# Reshaping a nanobody against RaiA

The starting design was a 126-residue nanobody, modelled against the side of the ribosome-associated translation inhibitor RaiA from the Parcubacteria group. All structures and outcomes here came from structure prediction, not measurement, and may not reflect real binding.

Target sequence: MKILLKATNFSLTPAISDYIEEKIGGLAKFIPDHDSPAVEARVEVGRTTQHHQKGDVFRAEVNLKIPGQLLRAERETGDLYASIDAVHDEMKRQIISFKEKRISKKVRAARRAEI

Starting nanobody, numbered sequentially: EVQLLESGGGLVQAGDSLRLSCAASGRTSDIFAMGWFRQAPGKEREFVAAIGRTVNYTYYADSVKGRFTISRDNAKNTVYLQMNSLKPEDTAIYYCAARRRGRGRNWDNEDDYSYWGQGTQVTVSS

Predicted complex (target, then binder):
């Protein structure tokens, strides 16, 4: 699975890259044919607000392109790693839901082919 | 096991360009990043550059920023180091290295790299 990582108002580090590989790259096990060129994750991380009194808000966003679907998740928290975790959890739920819909459609199509 | 095979070294003149290649084979799914180190005669091995296996993140030593570019071809499991504006100070044996999943904060610590190639000589004459 190809991962395109972009930062906005924020400097990337090797530690952030390793964490994205672990969490977002780890979603590949739920994606059929994840090595296909058609499977791509666009990941954006960034700082959305800077307040002297409140500290920073960190956003993580994933757009996952898979055959037949584009899945998107976005979260903001006071900690970038927590935002990545929340996006991972939501993306995992969406992948599982997509797979369930695909299985049900295949079963219904097979039944309808019988006369 | 992962095997790393470097190629593309040689003798060039100052100001020239050269491209190194490193092909990975074996259990490449264990690799988080691949990169290059170099060792000049009588000196310690030093970090040059590294790139993520699936993430498009690159990391460079200050001494090569703006002159060297690391890239990858995932279909071939190959990493490239494009070296432009070469200087005599770039003369060294260049080693391909790969790091496994781990807790490393920086990619410039050679102790965090588990797999190493045999090295390829780059010589830059005045």

CDR2 lay along the target's strand at I3–L5, where the nanobody's T54 and N56 made backbone hydrogen bonds and V55 packed against side chains. Its Y57 and Y59 covered the target's P14, at the start of a helix. Along that helix, R99 and W107 of CDR3 engaged the target's D18, while F32 of CDR1 and T54 met its E21. Each candidate was built from, and compared with, the best design so far, called the reference.

## T28I and R105S

The sequence containing T28I and R105S was predicted to bind more loosely. T28 in CDR1 had made no lasting contact, and R105 in CDR3 had only grazed the target's P14 and A15. The candidate could not be placed reliably, a result those marginal contacts did not explain.

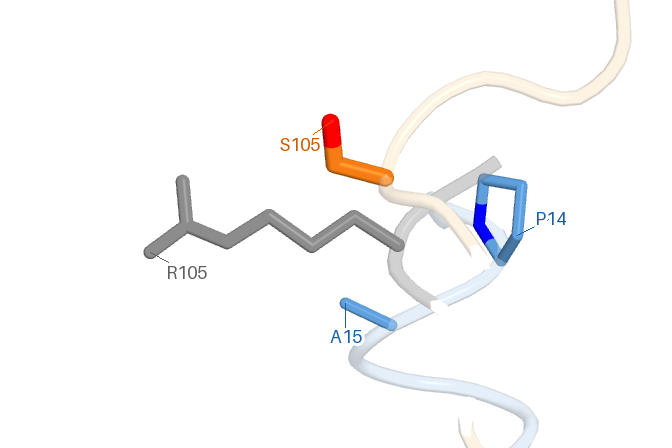
R105S near the target's P14 and A15, with the old side chain gray, the new one orange and target residues blue. Only one of the repeated predictions is pictured each time, with dashes for its possible hydrogen bonds; the description keeps to bonds found in a majority of the models.

## R53W and D112N

For predicted binding, R53W with D112N was harmful. Neither R53 in CDR2 nor D112 in CDR3 had held a steady contact, yet the binding position became uncertain. Removing two charges and adding a bulky ring may have disturbed the loops themselves.

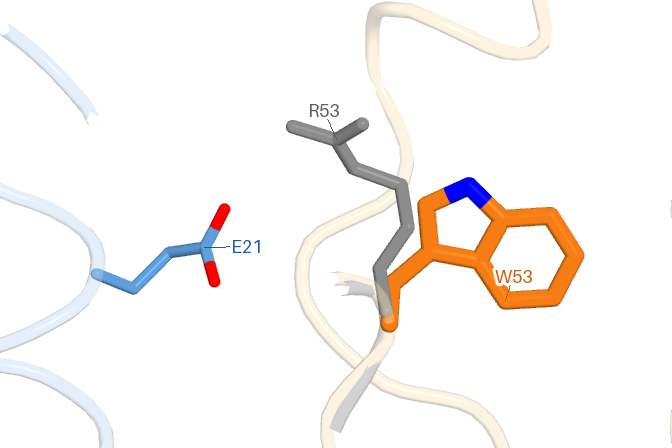
R53W, overlaid on the reference pose, near the target's E21.

## V55K, Y59I and W107R

V55K, Y59I and W107R together hindered modelled binding, leaving no dependable pose. V55 had packed against the target's I3, L5 and E21, Y59 against P14, and W107 against P14, S17 and D18. Putting charges at two packing positions while removing the ring from another probably cost too much nonpolar contact.

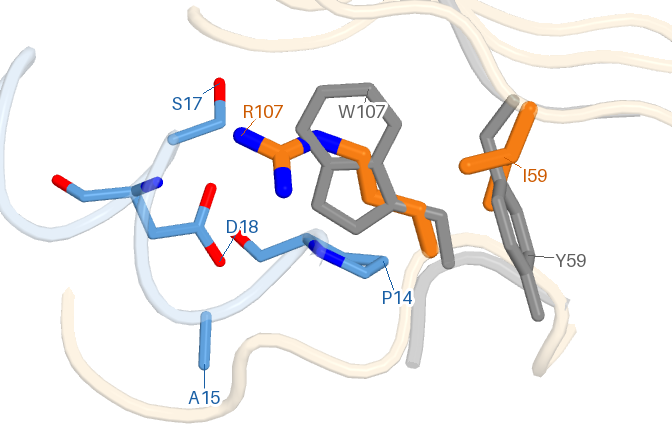
W107R and Y59I, overlaid on the reference pose, with the target's P14, A15, S17 and D18.

## Y57F and G104L

Relative to the reference, Y57F with G104L was expected to bind worse, and its placement was unresolved. Y57 had covered the target's L12, T13, P14 and S17, while G104 in CDR3 had brushed D18. Since phenylalanine keeps the ring, the likelier culprit was leucine, which restricts a backbone that glycine leaves flexible.

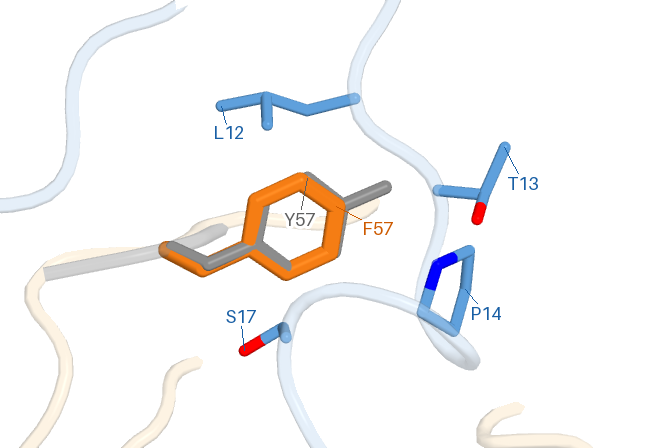
Y57F beside the target's L12, T13, P14 and S17.

## N56D and R99Y

Here N56D and R99Y lowered predicted binding, and no convincing complex emerged. Tyrosine could not reproduce R99's salt bridge to the target's D18. Aspartate put a charge where N56 had packed on the target's L4 and hydrogen-bonded to the L5 backbone. Either change could have been responsible.

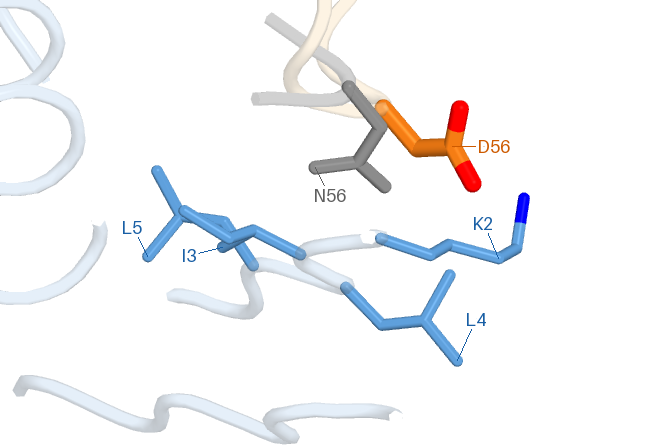
N56D alongside the target's K2, I3, L4 and L5.

## Y57S and R101T

In the model, Y57S with R101T appeared to compromise binding, with no settled pose. R101 in CDR3 had no persistent contact, so suspicion fell on serine, which is too small to cover the target's L12–P14 and S17 as Y57 had.

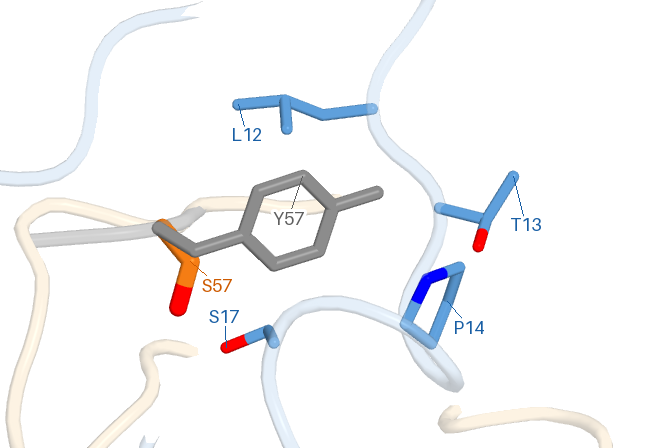
Y57S, overlaid on the reference pose, with the target's L12, T13, P14 and S17.

## Y57R and W107F

The candidate containing Y57R and W107F was computed to bind more loosely and could not be docked with certainty. Both original rings had rested on the target's P14. Arginine offered a flexible, charged chain in place of one, and phenylalanine lacked the NH that lets tryptophan donate a hydrogen bond to the target's D18.

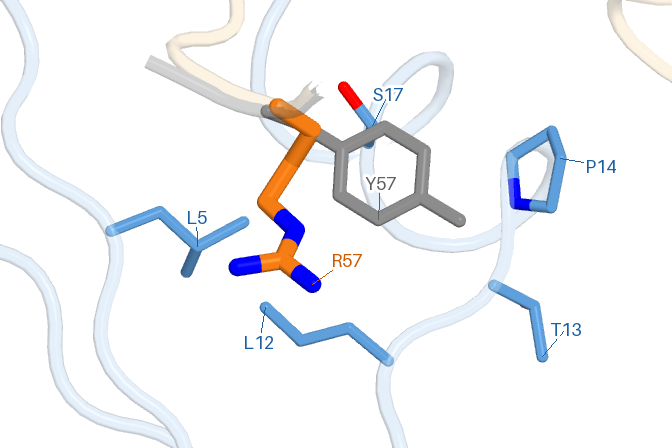
Y57R, overlaid on the reference pose, with the target's L5, L12, T13, P14 and S17.

## V55F and G104A

V55F with G104A was detrimental to predicted binding and left the pose in doubt. V55 had fitted between the target's strand and helix, against I3, L5 and E21, where phenylalanine may have been too large. Losing the flexibility of G104, near the target's D18, could also have contributed.

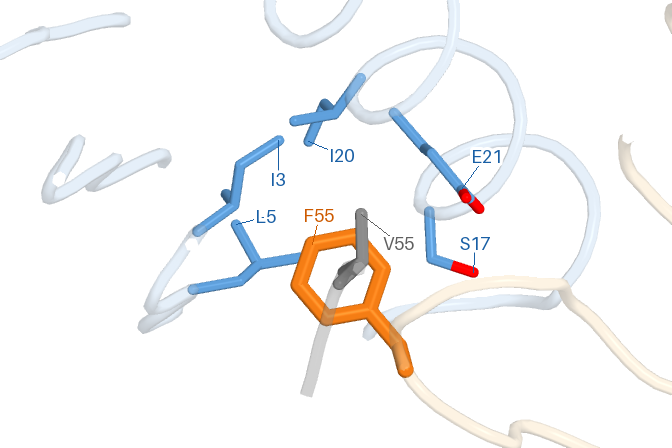
V55F among the target's I3, L5, S17, I20 and E21.

## F32N, T54Y and R105S

F32N, T54Y and R105S helped modelled binding. N32 exchanged phenylalanine's packing on the target's E21 for a hydrogen bond to E22, plausibly a better match for this acidic surface. Y54 kept the backbone bond to the target's I3 and spread across M1, I3, E21, G25 and A28, while S105 merely skimmed D18.

The nanobody's R53 also gained a salt bridge to the target's D35, although N56 lost its bond to L5. No single replacement could take the credit, but all three were carried into the new reference.

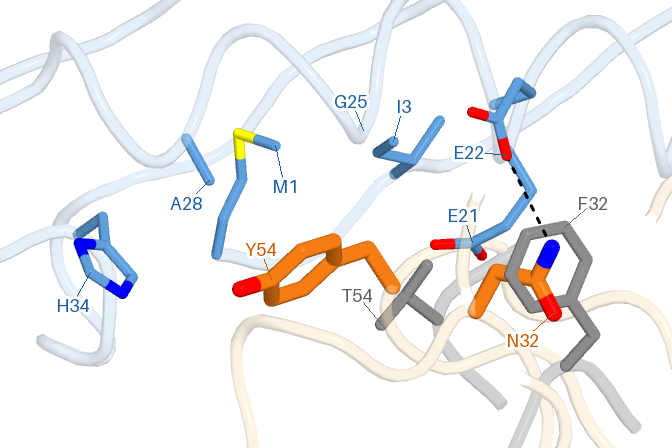
T54Y and F32N with the target's M1, I3, E21, E22, G25, A28 and H34.

## Y54T and Y57F

Y54T with Y57F was expected to bind better than the reference, and replaced it. Restoring threonine gave up the broad tyrosine contact but recovered the earlier hydrogen bond to the target's E21. F57 covered the target's L12, T13, P14 and S17, whereas Y57 had by then reached only the last two.

The nanobody's N56 regained its bond to the target's L5, N32 switched from E22 to D18 and E21, and R53 released D35. The contacts made by Y54 were evidently dispensable.

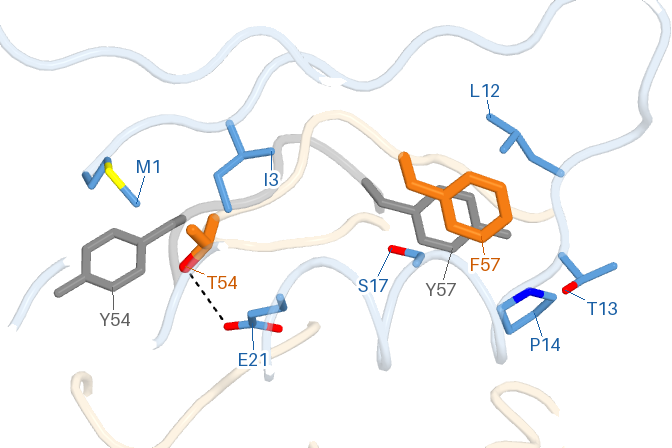
Y54T and Y57F with the target's M1, I3, L12, T13, P14, S17 and E21.

## N32A and N56D

Here N32A and N56D sharply lowered predicted binding, and no credible pose remained. Alanine could not make N32's hydrogen bonds to the target's D18 and E21. Aspartate again brought a charge against the target's I3–L5 strand, where backbone carbonyls might repel it, though it was never tested alone.

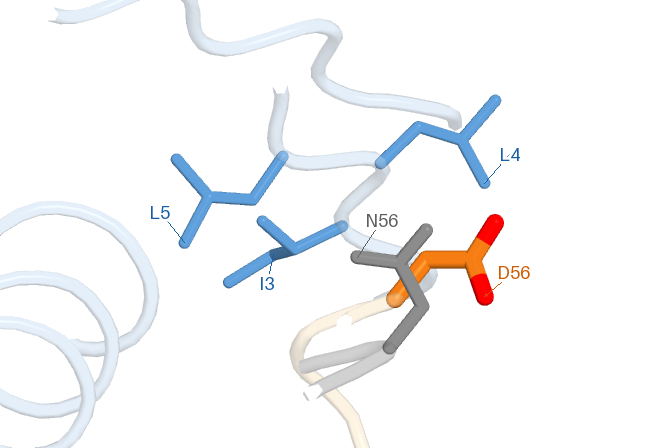
N56D against the target's I3, L4 and L5.

## G104K and W107S

G104K with W107S appeared to impair modelled binding. K104 found no steady partner, despite the target's D18 nearby. S107 still touched the target's P14 but lost tryptophan's packing and hydrogen bond at D18, and the nanobody's N32 lost its hydrogen bonds too. A new salt bridge from its R53 to the target's E21 apparently did not compensate.

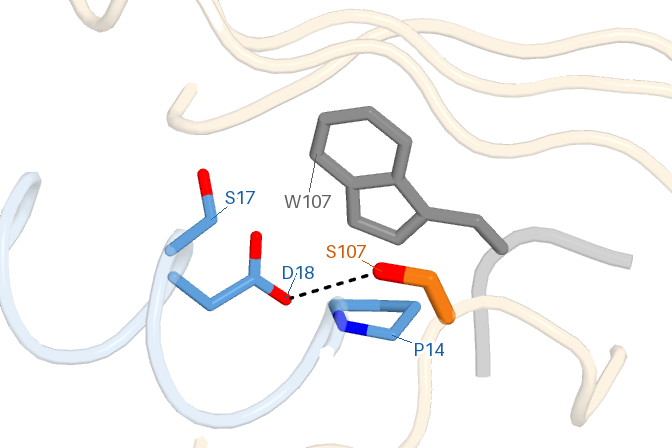
W107S near the target's P14, S17 and D18.

## A33V and T54R

The sequence containing A33V and T54R was predicted to bind more tightly and became the reference. R54 preserved the backbone bond to the target's I3 and replaced threonine's hydrogen bond to E21 with a salt bridge. V33 in CDR1 just reached the target's D18, which alanine had not. Charge pairing was the more obvious explanation, but was not isolated.

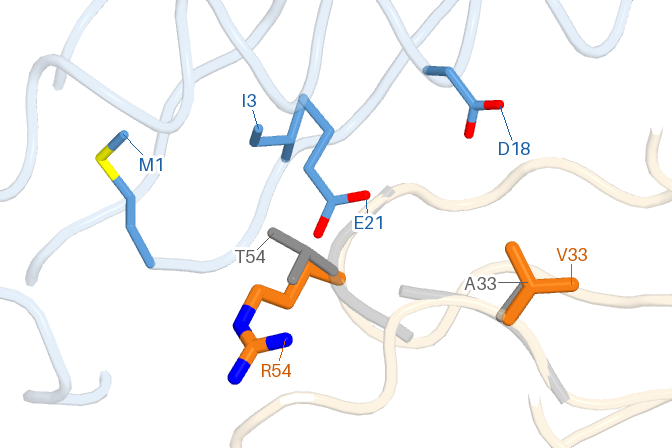
T54R and A33V with the target's M1, I3, D18 and E21.

## R99Y and W107Y

For computed binding, R99Y with W107Y was very harmful, and the pose was no longer trustworthy. Both original residues had held the target's D18, R99 by a salt bridge and W107 by packing and a hydrogen bond. Tyrosines probably could not supply that combination of charge and geometry.

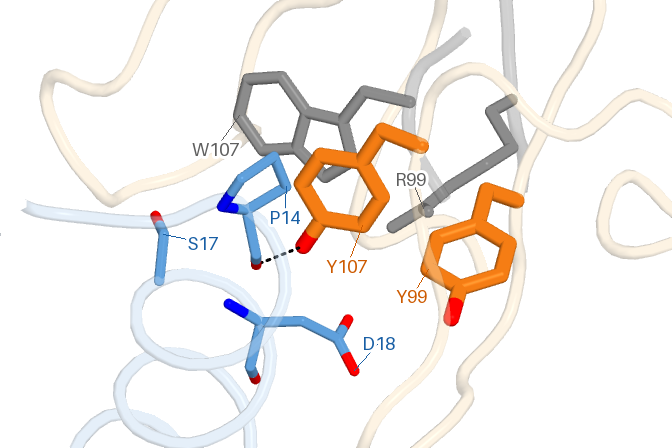
W107Y and R99Y by the target's P14, S17 and D18.

## G52S and N56S

G52S and N56S, both in CDR2, helped predicted binding and were carried forward. S52 lightly touched the target's S17 and E21, where glycine had made no steady contact. S56 retained asparagine's bonds to the target's I3 and L5 backbone and its packing on L4. With so little change in contacts, the gain may have reflected a better-seated loop.

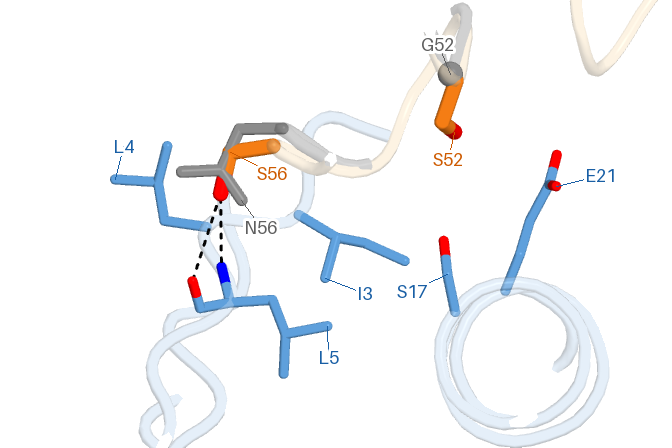
N56S and G52S with the target's I3, L4, L5, S17 and E21.

## F57Y and R100L

F57Y with R100L was expected to bind about as well as the reference, which was kept. Y57 matched phenylalanine's packing and added a hydrogen bond to the target's L12 backbone, while position 100 in CDR3 made no steady contact either way. The ring seemed to matter more than its hydroxyl.

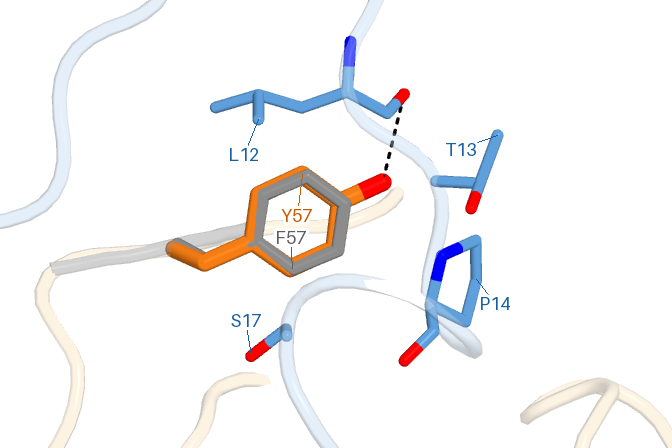
F57Y against the target's L12, T13, P14 and S17.

## V33L and F57H

Here V33L and F57H greatly lowered modelled binding, leaving the placement undetermined. Histidine offered a smaller, more polar ring to the target's L12–P14 and S17, where F57 had packed. Leucine may also have crowded the spot where V33 had only just reached the target's D18.

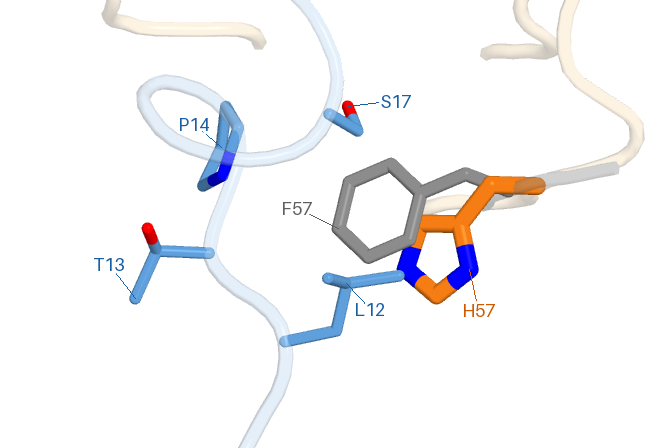
F57H beside the target's L12, T13, P14 and S17.

## S52G and S56W

S52G with S56W appeared to compromise predicted binding severely. G52 gave up serine's light contacts with the target's S17 and E21. W56 packed on the target's K2 and L4 and kept the I3 backbone bond, but lost the bond to L5, suggesting that its bulk unsettled the strand pairing.

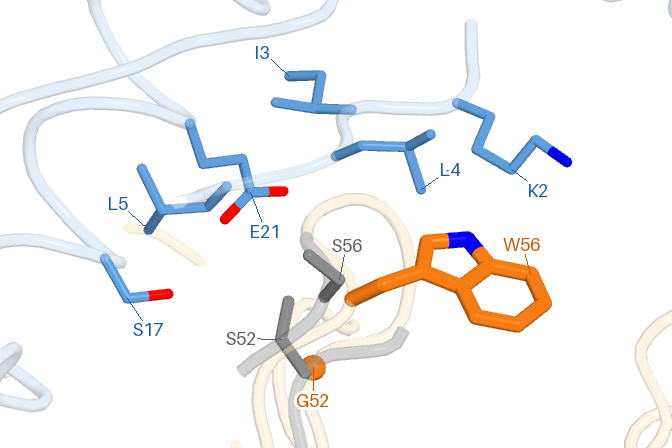
S56W and S52G with the target's K2, I3, L4, L5, S17 and E21.

## The final design and what RaiA favored

The best design was the reference established by G52S and N56S. It carried F32N, A33V, G52S, T54R, N56S, Y57F and R105S, and was predicted to bind far better than the start, with a confidently modelled interface.

Final nanobody: EVQLLESGGGLVQAGDSLRLSCAASGRTSDINVMGWFRQAPGKEREFVAAISRRVSFTYYADSVKGRFTISRDNAKNTVYLQMNSLKPEDTAIYYCAARRRGRGSNWDNEDDYSYWGQGTQVTVSS

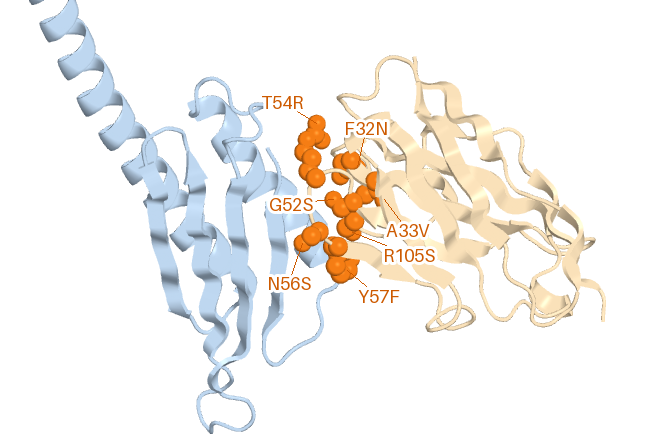
The whole final complex, with the target pale blue, the nanobody pale orange and side chains that differ from the start as orange spheres.

Because replacements always came in groups, each preference remained an inference. Along the target's I3–L5 strand, the predictions favored backbone pairing through nanobody positions 54 and 56, with compact valine at 55 and a small, neutral, polar residue at 56. Position 54 accepted varied side chains; arginine was retained, although its salt bridge to the target's E21 was not evident in the final model. Around the target's P14, they favored aromatic cover: phenylalanine or tyrosine at 57, tyrosine at 59 and tryptophan at 107. The target's acidic D18 and E21 suited positive charge and hydrogen-bond donors, supplied by the nanobody's R99, W107 and N32.

The predictions argued against bulk or charge at 55, aspartate or tryptophan at 56, and serine, arginine or histidine at 57. Every candidate that replaced the nanobody's R99, G104 or W107 also fared worse.